The starting design was a 124-residue nanobody modelled against a largely helical surface of a DUF4325 domain-containing protein from Anaerostipes hadrus.

Target: MMIQLKSFTKDAASRTKGLQLKTKLEHAIKEERNISVDFDGIDKFASPFFNNSFSALGIQYGFGTIEKIELLNISDNGKLVFDSSIENAKFLTMVKKSPLPL

Starting nanobody: QVKLEESGGGLVQAGGSLRLSCAASERTFSPSIIAWFRQAPGAEREFVAVITWLDGNTYYADSVKGRFTISRDNAKVTVYLQMNNLKREDTAVYFCAVSRWPSASIGPEDFAYWGQGTQVTVSS

The two are predicted to dock like this:
Amino acid sequence: MMIQLKSFTKDAASRTKGLQLKTKLEHAIKEERNISVDFDGIDKFASPFFNNSFSALGIQYGFGTIEKIELLNISDNGKLVFDSSIENAKFLTMVKKSPLPL
Amino acid sequence: QVKLEESGGGLVQAGGSLRLSCAASERTFSPSIIAWFRQAPGAEREFVAVITWLDGNTYYADSVKGRFTISRDNAKVTVYLQMNNLKREDTAVYFCAVSRWPSASIGPEDFAYWGQGTQVTVSS
Repeated sequence: MMIQLKSFTKDAASRTKGLQLKTKLEHAIKEERNISVDFDGIDKFASPFFNNSFSALGIQYGFGTIEKIELLNISDNGKLVFDSSIENAKFLTMVKKSPLPL
Repeated sequence: QVKLEESGGGLVQAGGSLRLSCAASERTFSPSIIAWFRQAPGAEREFVAVITWLDGNTYYADSVKGRFTISRDNAKVTVYLQMNNLKREDTAVYFCAVSRWPSASIGPEDFAYWGQGTQVTVSS
């Protein structure tokens, strides 16, 4: 399943657009589909978009599931914002669960 | 596959300081969470501190808060643990570990790559 961002947003920067992507991705995750997201035509990136899409789903379904999603045509800056969002979501998950290791 | 090289361990008097280093064979840790663990003889590995690579957010075990500082140098692809006011209970082998992709929890199984360990011994 491929989701083209430009079909419903001009940028990857807002919480609202992030939540729209979250809904589309969640449907595909529940169907156990191979997922790709196409960033062609997207030049603006900010953490609220990724926090409310990929990272929220990582918290909900596990980050192993998010790792399987292929990111197509994302710029270097977009990848950096994505990676930062994922790192911070993992970090918050860790500190909430119990920071004392087994 | 990431190879980690720890250094900076040794013998130190109580109240003293040491700085541990963890250098990677890769060009970046991103997107990773890097942690220090320690293991005293006969004990399980214990979480010490964690840092996020890109933003540098940190979290510490209660036993080391205010005494230990984790930091990173992105250009050198290196993570540090500054250990101050060392106590005998800090005596352990210290391990650096990297969670590259993707783990939702802090446990040994959530870290894909480990260093060999460096010994820290605190004498009275």

Numbering is sequential along each chain, not by an antibody scheme. The backbones of binder Ser32 in CDR1 and Trp53 and Leu54 in CDR2 hydrogen-bonded to target Glu87. Nearby binder side chains gathered around target Phe91, while CDR3 reached target Phe63, Glu67, Phe82 and Met94. All structures and changes in binding described here were computed, not measured.

## Mutant 1

S32W and W53H replaced residues whose backbones bonded to target Glu87, and T52A shortened one resting on target Phe91. Together they weakened predicted binding. The mutant could not be placed reliably, leaving the cause unclear.

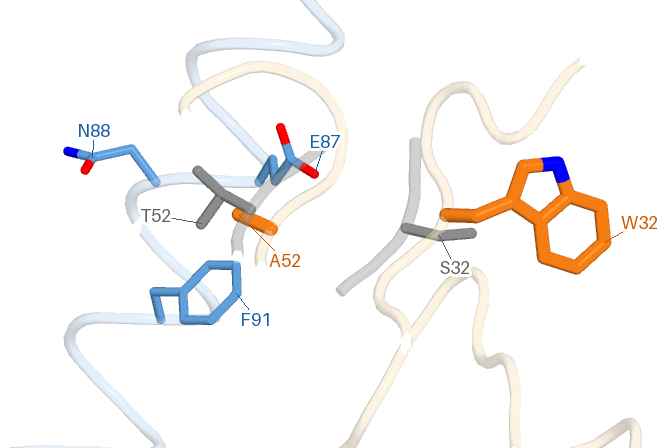
T52A and S32W (old side chains gray, new ones orange) are shown with target Glu87, Asn88 and Phe91 (blue). Dashes in these pictures mark polar contacts in a single prediction; the text counts only contacts that most of the models share.

## Mutant 2

S30L changed a CDR1 serine grazing target Asp83 and Glu87. L54T replaced a leucine lying across target Leu80, Asp83, Ser84 and Glu87, and Y59L a CDR2 ring on target Phe91 and Val95. The modelled interface bound worse. Its geometry was uncertain, but the smaller CDR2 side chains may have buried less surface.

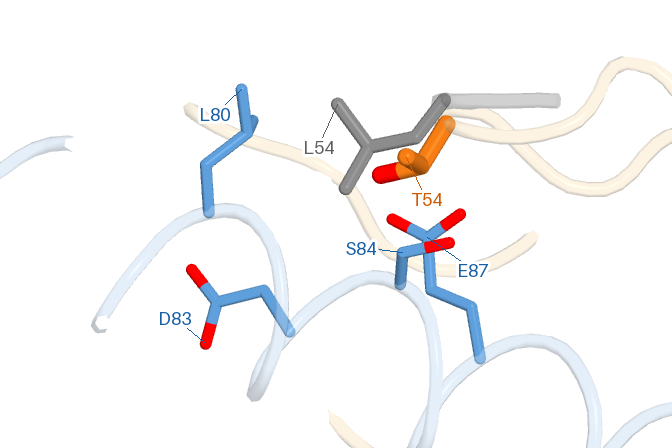
L54T is laid onto the earlier pose beside target Leu80, Asp83, Ser84 and Glu87.

## Mutant 3

P31N removed a CDR1 proline touching target Asp83 and Glu87, and P102I a CDR3 proline touching target Phe63 and Glu67. Binding dropped, per the model. No dependable pose emerged; losing the prolines may have loosened the loops.

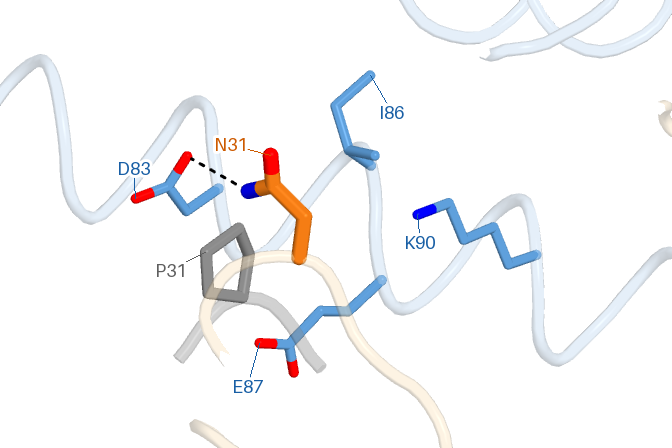
P31N is shown with target Asp83, Ile86, Glu87 and Lys90.

## Mutant 4

I33L altered a CDR1 residue against target Lys90, Phe91 and Met94, and D55T a CDR2 aspartate hydrogen-bonded to target Ser84 and Asn88. The mutant was predicted to bind more strongly than the incumbent and replaced it.

Leu33 kept the same partners. Thr55 bonded to target Glu87 through backbone and side chain, and both bonded to and packed against target Asn88. Binder Thr52 also gained contact with target Glu87. Removing a negative charge beside that glutamate plausibly helped, though neither edit was tested alone.

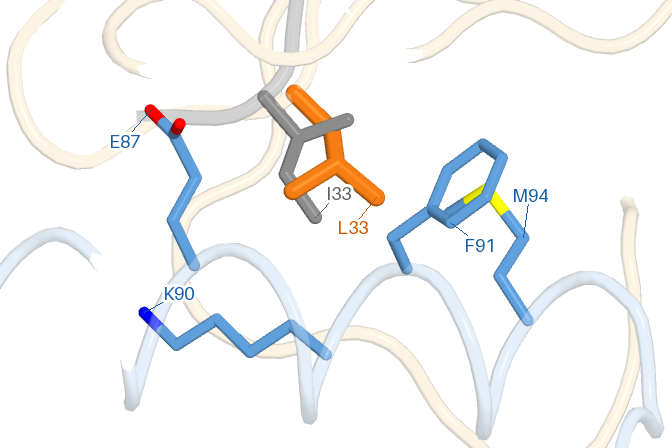
I33L is shown with target Glu87, Lys90, Phe91 and Met94.

## Mutant 5

S32I enlarged the serine bonded to target Glu87, and T52S took a methyl from the threonine against target Glu87 and Phe91. There was reason to expect much weaker binding. The contacts were unresolved, but crowding at one site or lost packing at the other could account for it.

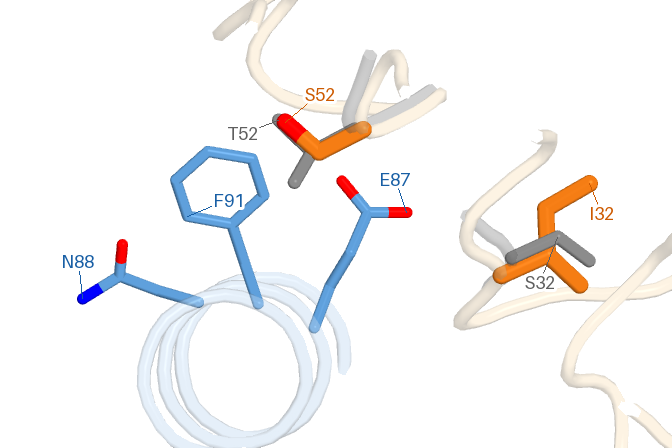
T52S and S32I appear beside target Glu87, Asn88 and Phe91.

## Mutant 6

T52H changed the same threonine, and R100M a CDR3 arginine whose backbone bonded to target Lys90. The pair greatly weakened predicted binding. No trustworthy complex resulted; histidine may have fitted poorly in the threonine's place.

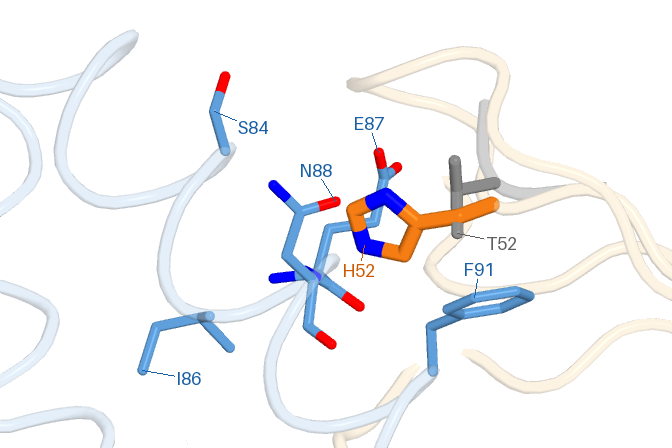
T52H is overlaid on the earlier pose near target Glu87, Asn88 and Phe91.

## Mutant 7

L54I, T55P and Y59A all fell in CDR2, where the leucine touched target Asp83 and Glu87, the threonine target Glu87 and Asn88, and the tyrosine target Phe91 and Val95. The computed interface bound far worse. Its arrangement was unclear, but proline cannot donate threonine's hydrogen bonds and alanine lacks tyrosine's ring, both likely costs.

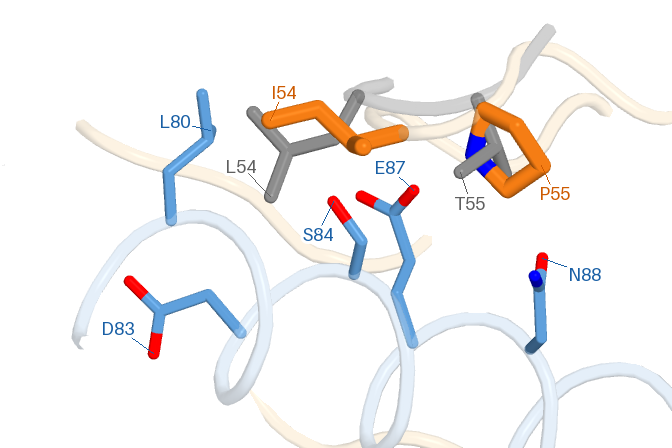
L54I and T55P are laid onto the earlier pose near target Asp83, Glu87 and Asn88.

## Mutant 8

S32E and T52L revisited the serine bonded to target Glu87 and the threonine against target Glu87 and Phe91. Modelled binding fell sharply. The nanobody found no settled position, perhaps because the new glutamate repelled the target's or leucine was too bulky.

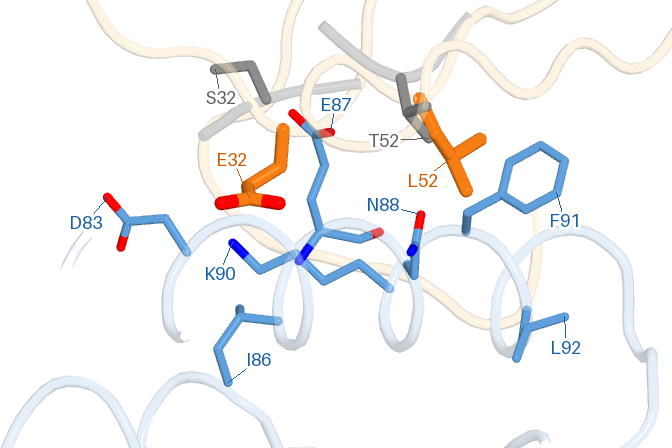
T52L and S32E are overlaid on the earlier pose near target Glu87, Lys90 and Phe91.

## Mutant 9

L54S replaced the leucine on target Asp83 and Glu87, and F111Y added a hydroxyl to a CDR3 ring on target Met94. The mutant was predicted to bind far less strongly than the incumbent. Without a reliable structure, lost leucine packing was only a candidate explanation.

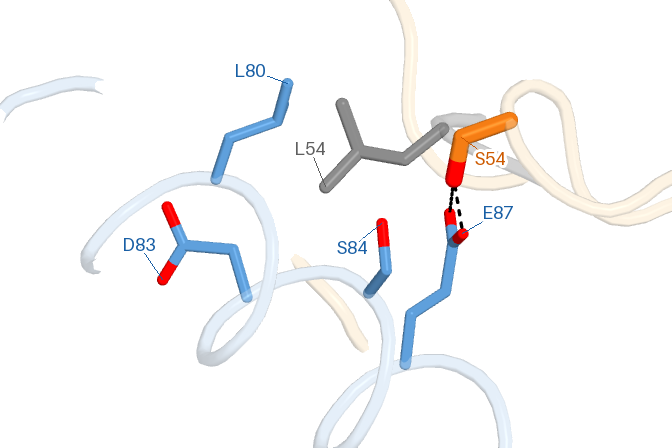
L54S is shown with target Leu80, Asp83, Ser84 and Glu87.

## Mutant 10

T55G removed the side chain bonded to target Glu87 and Asn88, while F111Y again changed the ring on target Met94. Much weaker binding was to be expected. The pose was indeterminate. Glycine would forfeit threonine's side-chain bonds, but F111Y could have contributed to both this loss and the previous one.

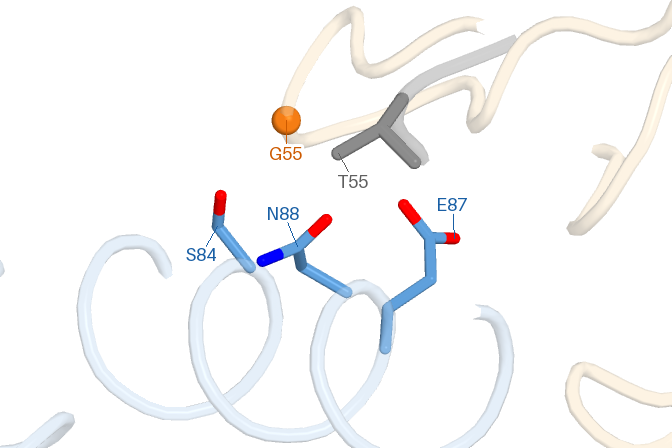
T55G appears beside target Ser84, Glu87 and Asn88.

## Mutant 11

T58Y enlarged a CDR2 residue brushing target Phe91. R100Y replaced the arginine bonded to target Lys90, and W101I a tryptophan spanning target Phe63, Gly64, Glu67 and Lys90. These edits severely weakened computed binding. New contacts could not be assigned, though isoleucine probably could not cover the tryptophan's broad patch.

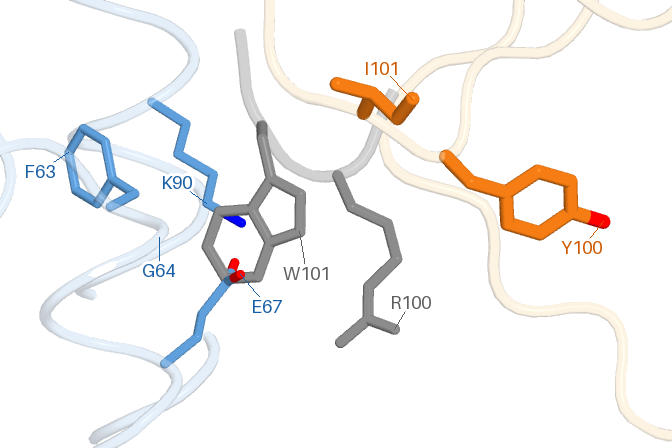
W101I and R100Y are shown with target Phe63, Gly64, Glu67 and Lys90.

## Mutant 12

S30H changed the serine skimming target Asp83, and T55S the threonine engaging target Glu87 and Asn88. The predicted interface bound worse.

His30 gained packing and a hydrogen bond with target Asp83. Ser55 still held target Glu87 but lost target Asn88, and binder Asn57 lost its bond to that residue too. Threonine's methyl may therefore have helped organize this corner.

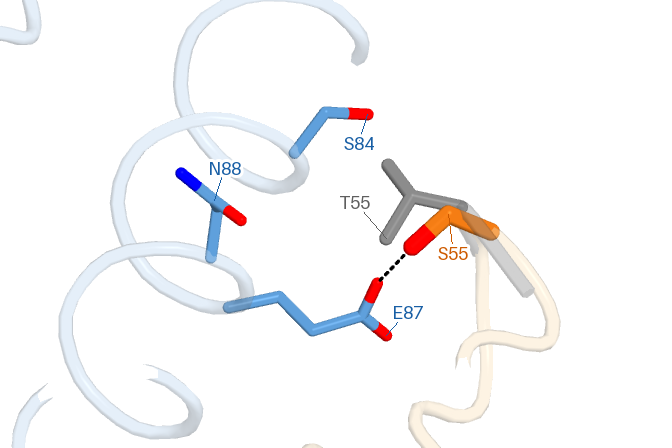
T55S is shown with target Ser84, Glu87 and Asn88.

## Mutant 13

S30G trimmed that same serine, and P102K replaced the proline, which by then lay against target Lys90 and Met94. Binding rose, per the model, and both edits were kept.

Gly30 only grazed target Glu87, and Lys102 had no persistent partner, so the contacts did not explain the gain. A change in loop shape was one possibility.

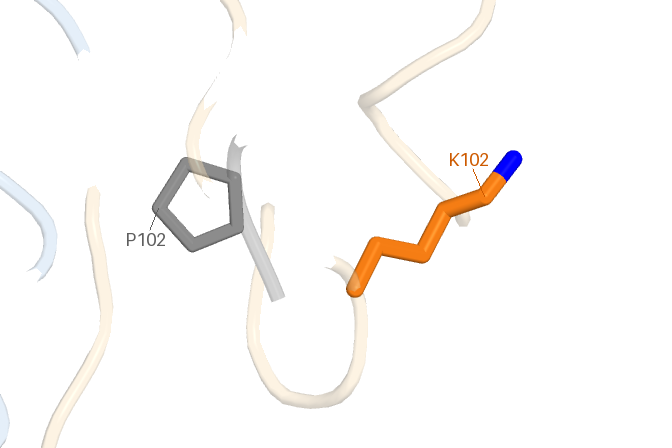
P102K is shown with the earlier binder laid onto the mutant's pose and no target residue close enough to draw.

## Mutant 14

W53Y and L54K changed residues whose backbones held target Glu87, the leucine also lying against it and target Asp83. The mutant was computed to bind far less strongly than the incumbent. Its placement was doubtful, but a positive charge near these acids apparently did not make up for changing the two hydrophobic side chains.

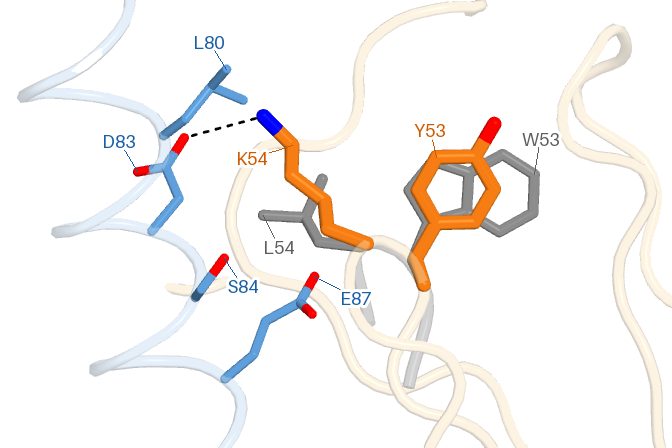
L54K and W53Y appear with target Leu80, Asp83, Ser84 and Glu87.

## Mutant 15

L33A cut back the leucine on target Lys90, Phe91 and Met94, and T52N put an amide where threonine met target Glu87 and Phe91. There was reason to expect far weaker binding. No clear binding mode emerged; both edits probably thinned the nonpolar cover around target Phe91.

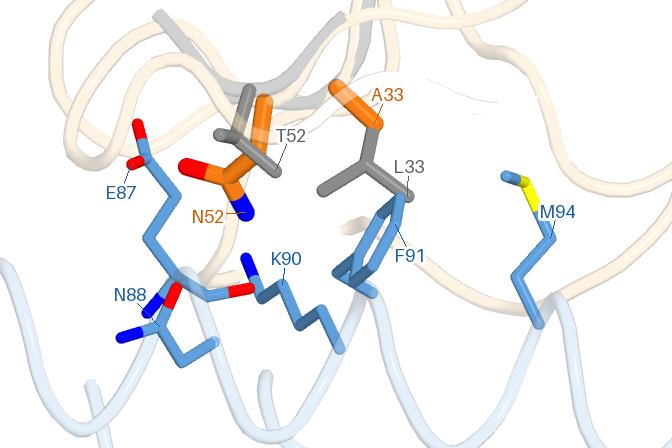
T52N and L33A are laid onto the earlier pose near target Glu87, Lys90, Phe91 and Met94.

## Mutant 16

S32F replaced the serine bonded to target Glu87. A104S changed a CDR3 alanine that touched target Thr93 and shared a backbone-to-backbone hydrogen bond with target Met94. The pair weakened predicted binding.

Both hydrogen bonds vanished, leaving only glancing contacts at the edited sites, although binder Pro31 gained packing against target Ile86 and Glu87. The larger side chains may have displaced their loops.

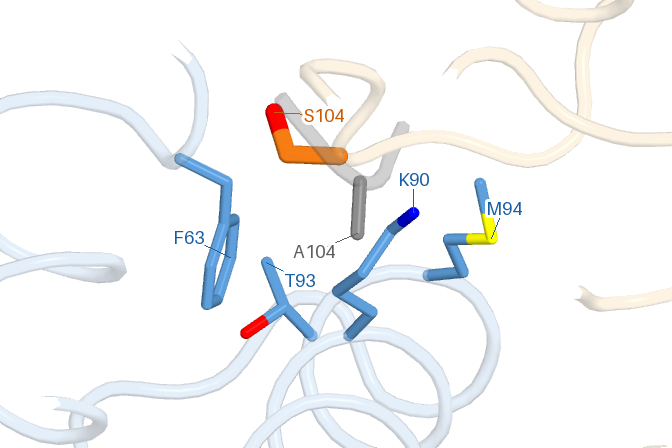
A104S is shown with target Phe63, Lys90, Thr93 and Met94.

## Mutant 17

I34V shortened a CDR1 residue without a stable target contact, and S105G a CDR3 serine brushing target Met94. The modelled interface bound better, and this became the incumbent.

Neither edited residue gained a partner. However, binder Tyr59 reached target Met94, the backbone of binder Trp101 bonded to target Lys90, and binder Ala104 met target Phe63, while binder Phe111 left target Met94. The benefit seemed indirect, perhaps from the loops resettling.

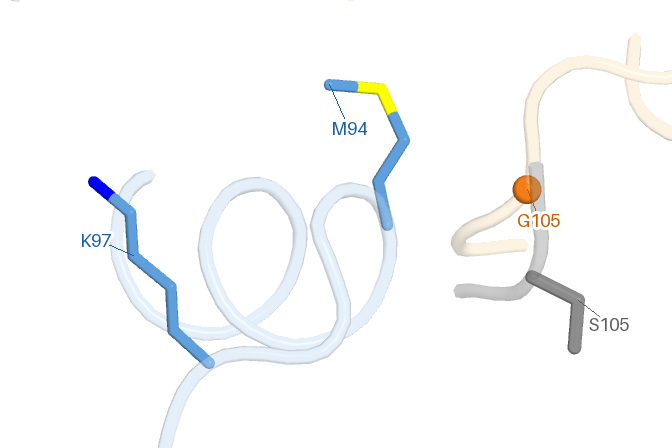
S105G appears beside target Met94 and Lys97.

## Mutant 18

T28I and F29P changed CDR1 residues with no lasting target contact. N57R replaced a CDR2 asparagine that bonded to target Asn88 and touched target Phe91. Predicted binding rose, and the edits were kept.

Arg57 stayed on target Phe91 without the hydrogen bond, and binder Leu33 lost target Lys90 and Met94. These losses did not explain the gain; a stiffer CDR1 or added positive charge might have contributed.

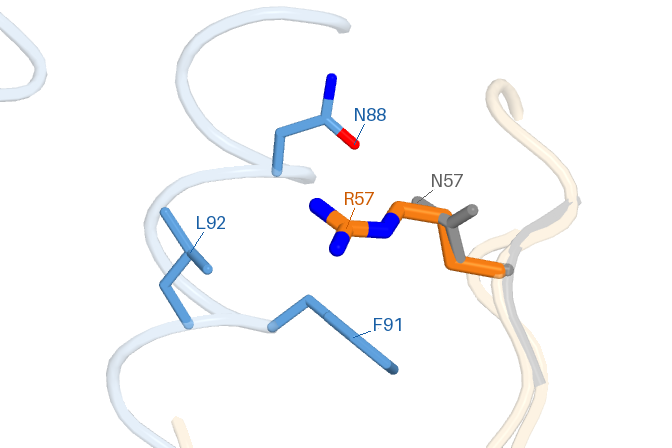
N57R is shown with target Asn88, Phe91 and Leu92.

## The resulting design

Mutant 18 was the best overall, predicted to bind far better than the start, with a confidently modelled interface. It carried T28I, F29P, S30G, I33L, I34V, D55T, N57R, P102K and S105G.

Final nanobody: QVKLEESGGGLVQAGGSLRLSCAASERIPGPSLVAWFRQAPGAEREFVAVITWLTGRTYYADSVKGRFTISRDNAKVTVYLQMNNLKREDTAVYFCAVSRWKSAGIGPEDFAYWGQGTQVTVSS

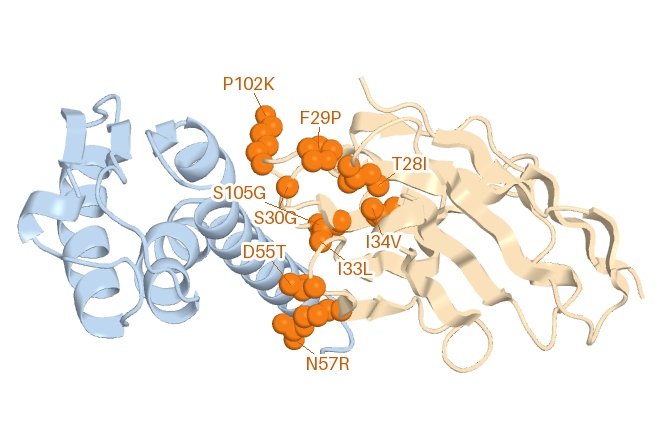
The whole complex is shown with the target pale blue, the binder pale orange and side chains that differ from the start as orange spheres.

Because edits always came in groups, preferences at single positions remained inferences. The predictions favored a binder that held target Glu87 through the backbones of residues 32 and 53 to 55. The preferred side chains there were a small serine at 32, tryptophan at 53, leucine at 54 and a neutral threonine at 55, which also engaged target Asn88.

They also favored covering target Phe91 and Met94, with compact Thr52, long Arg57 and aromatic Tyr59 on the former and Val50, Tyr59 and Ile106 on the latter. In CDR3, broad Trp101 spanned target Phe63, Ile66, Glu67, Phe82 and Ile86, while small Ala104 fitted against target Phe63, Lys90 and Thr93.

The predictions argued against enlarging binder Ser32, replacing Thr52, Leu54 or Thr55 even with close relatives, or shrinking Leu33, Tyr59 or Trp101. Once the bonds around target Glu87 were in place, they favored leaving that core intact and editing mostly at its margins, where loop residues touched the target lightly or not at all.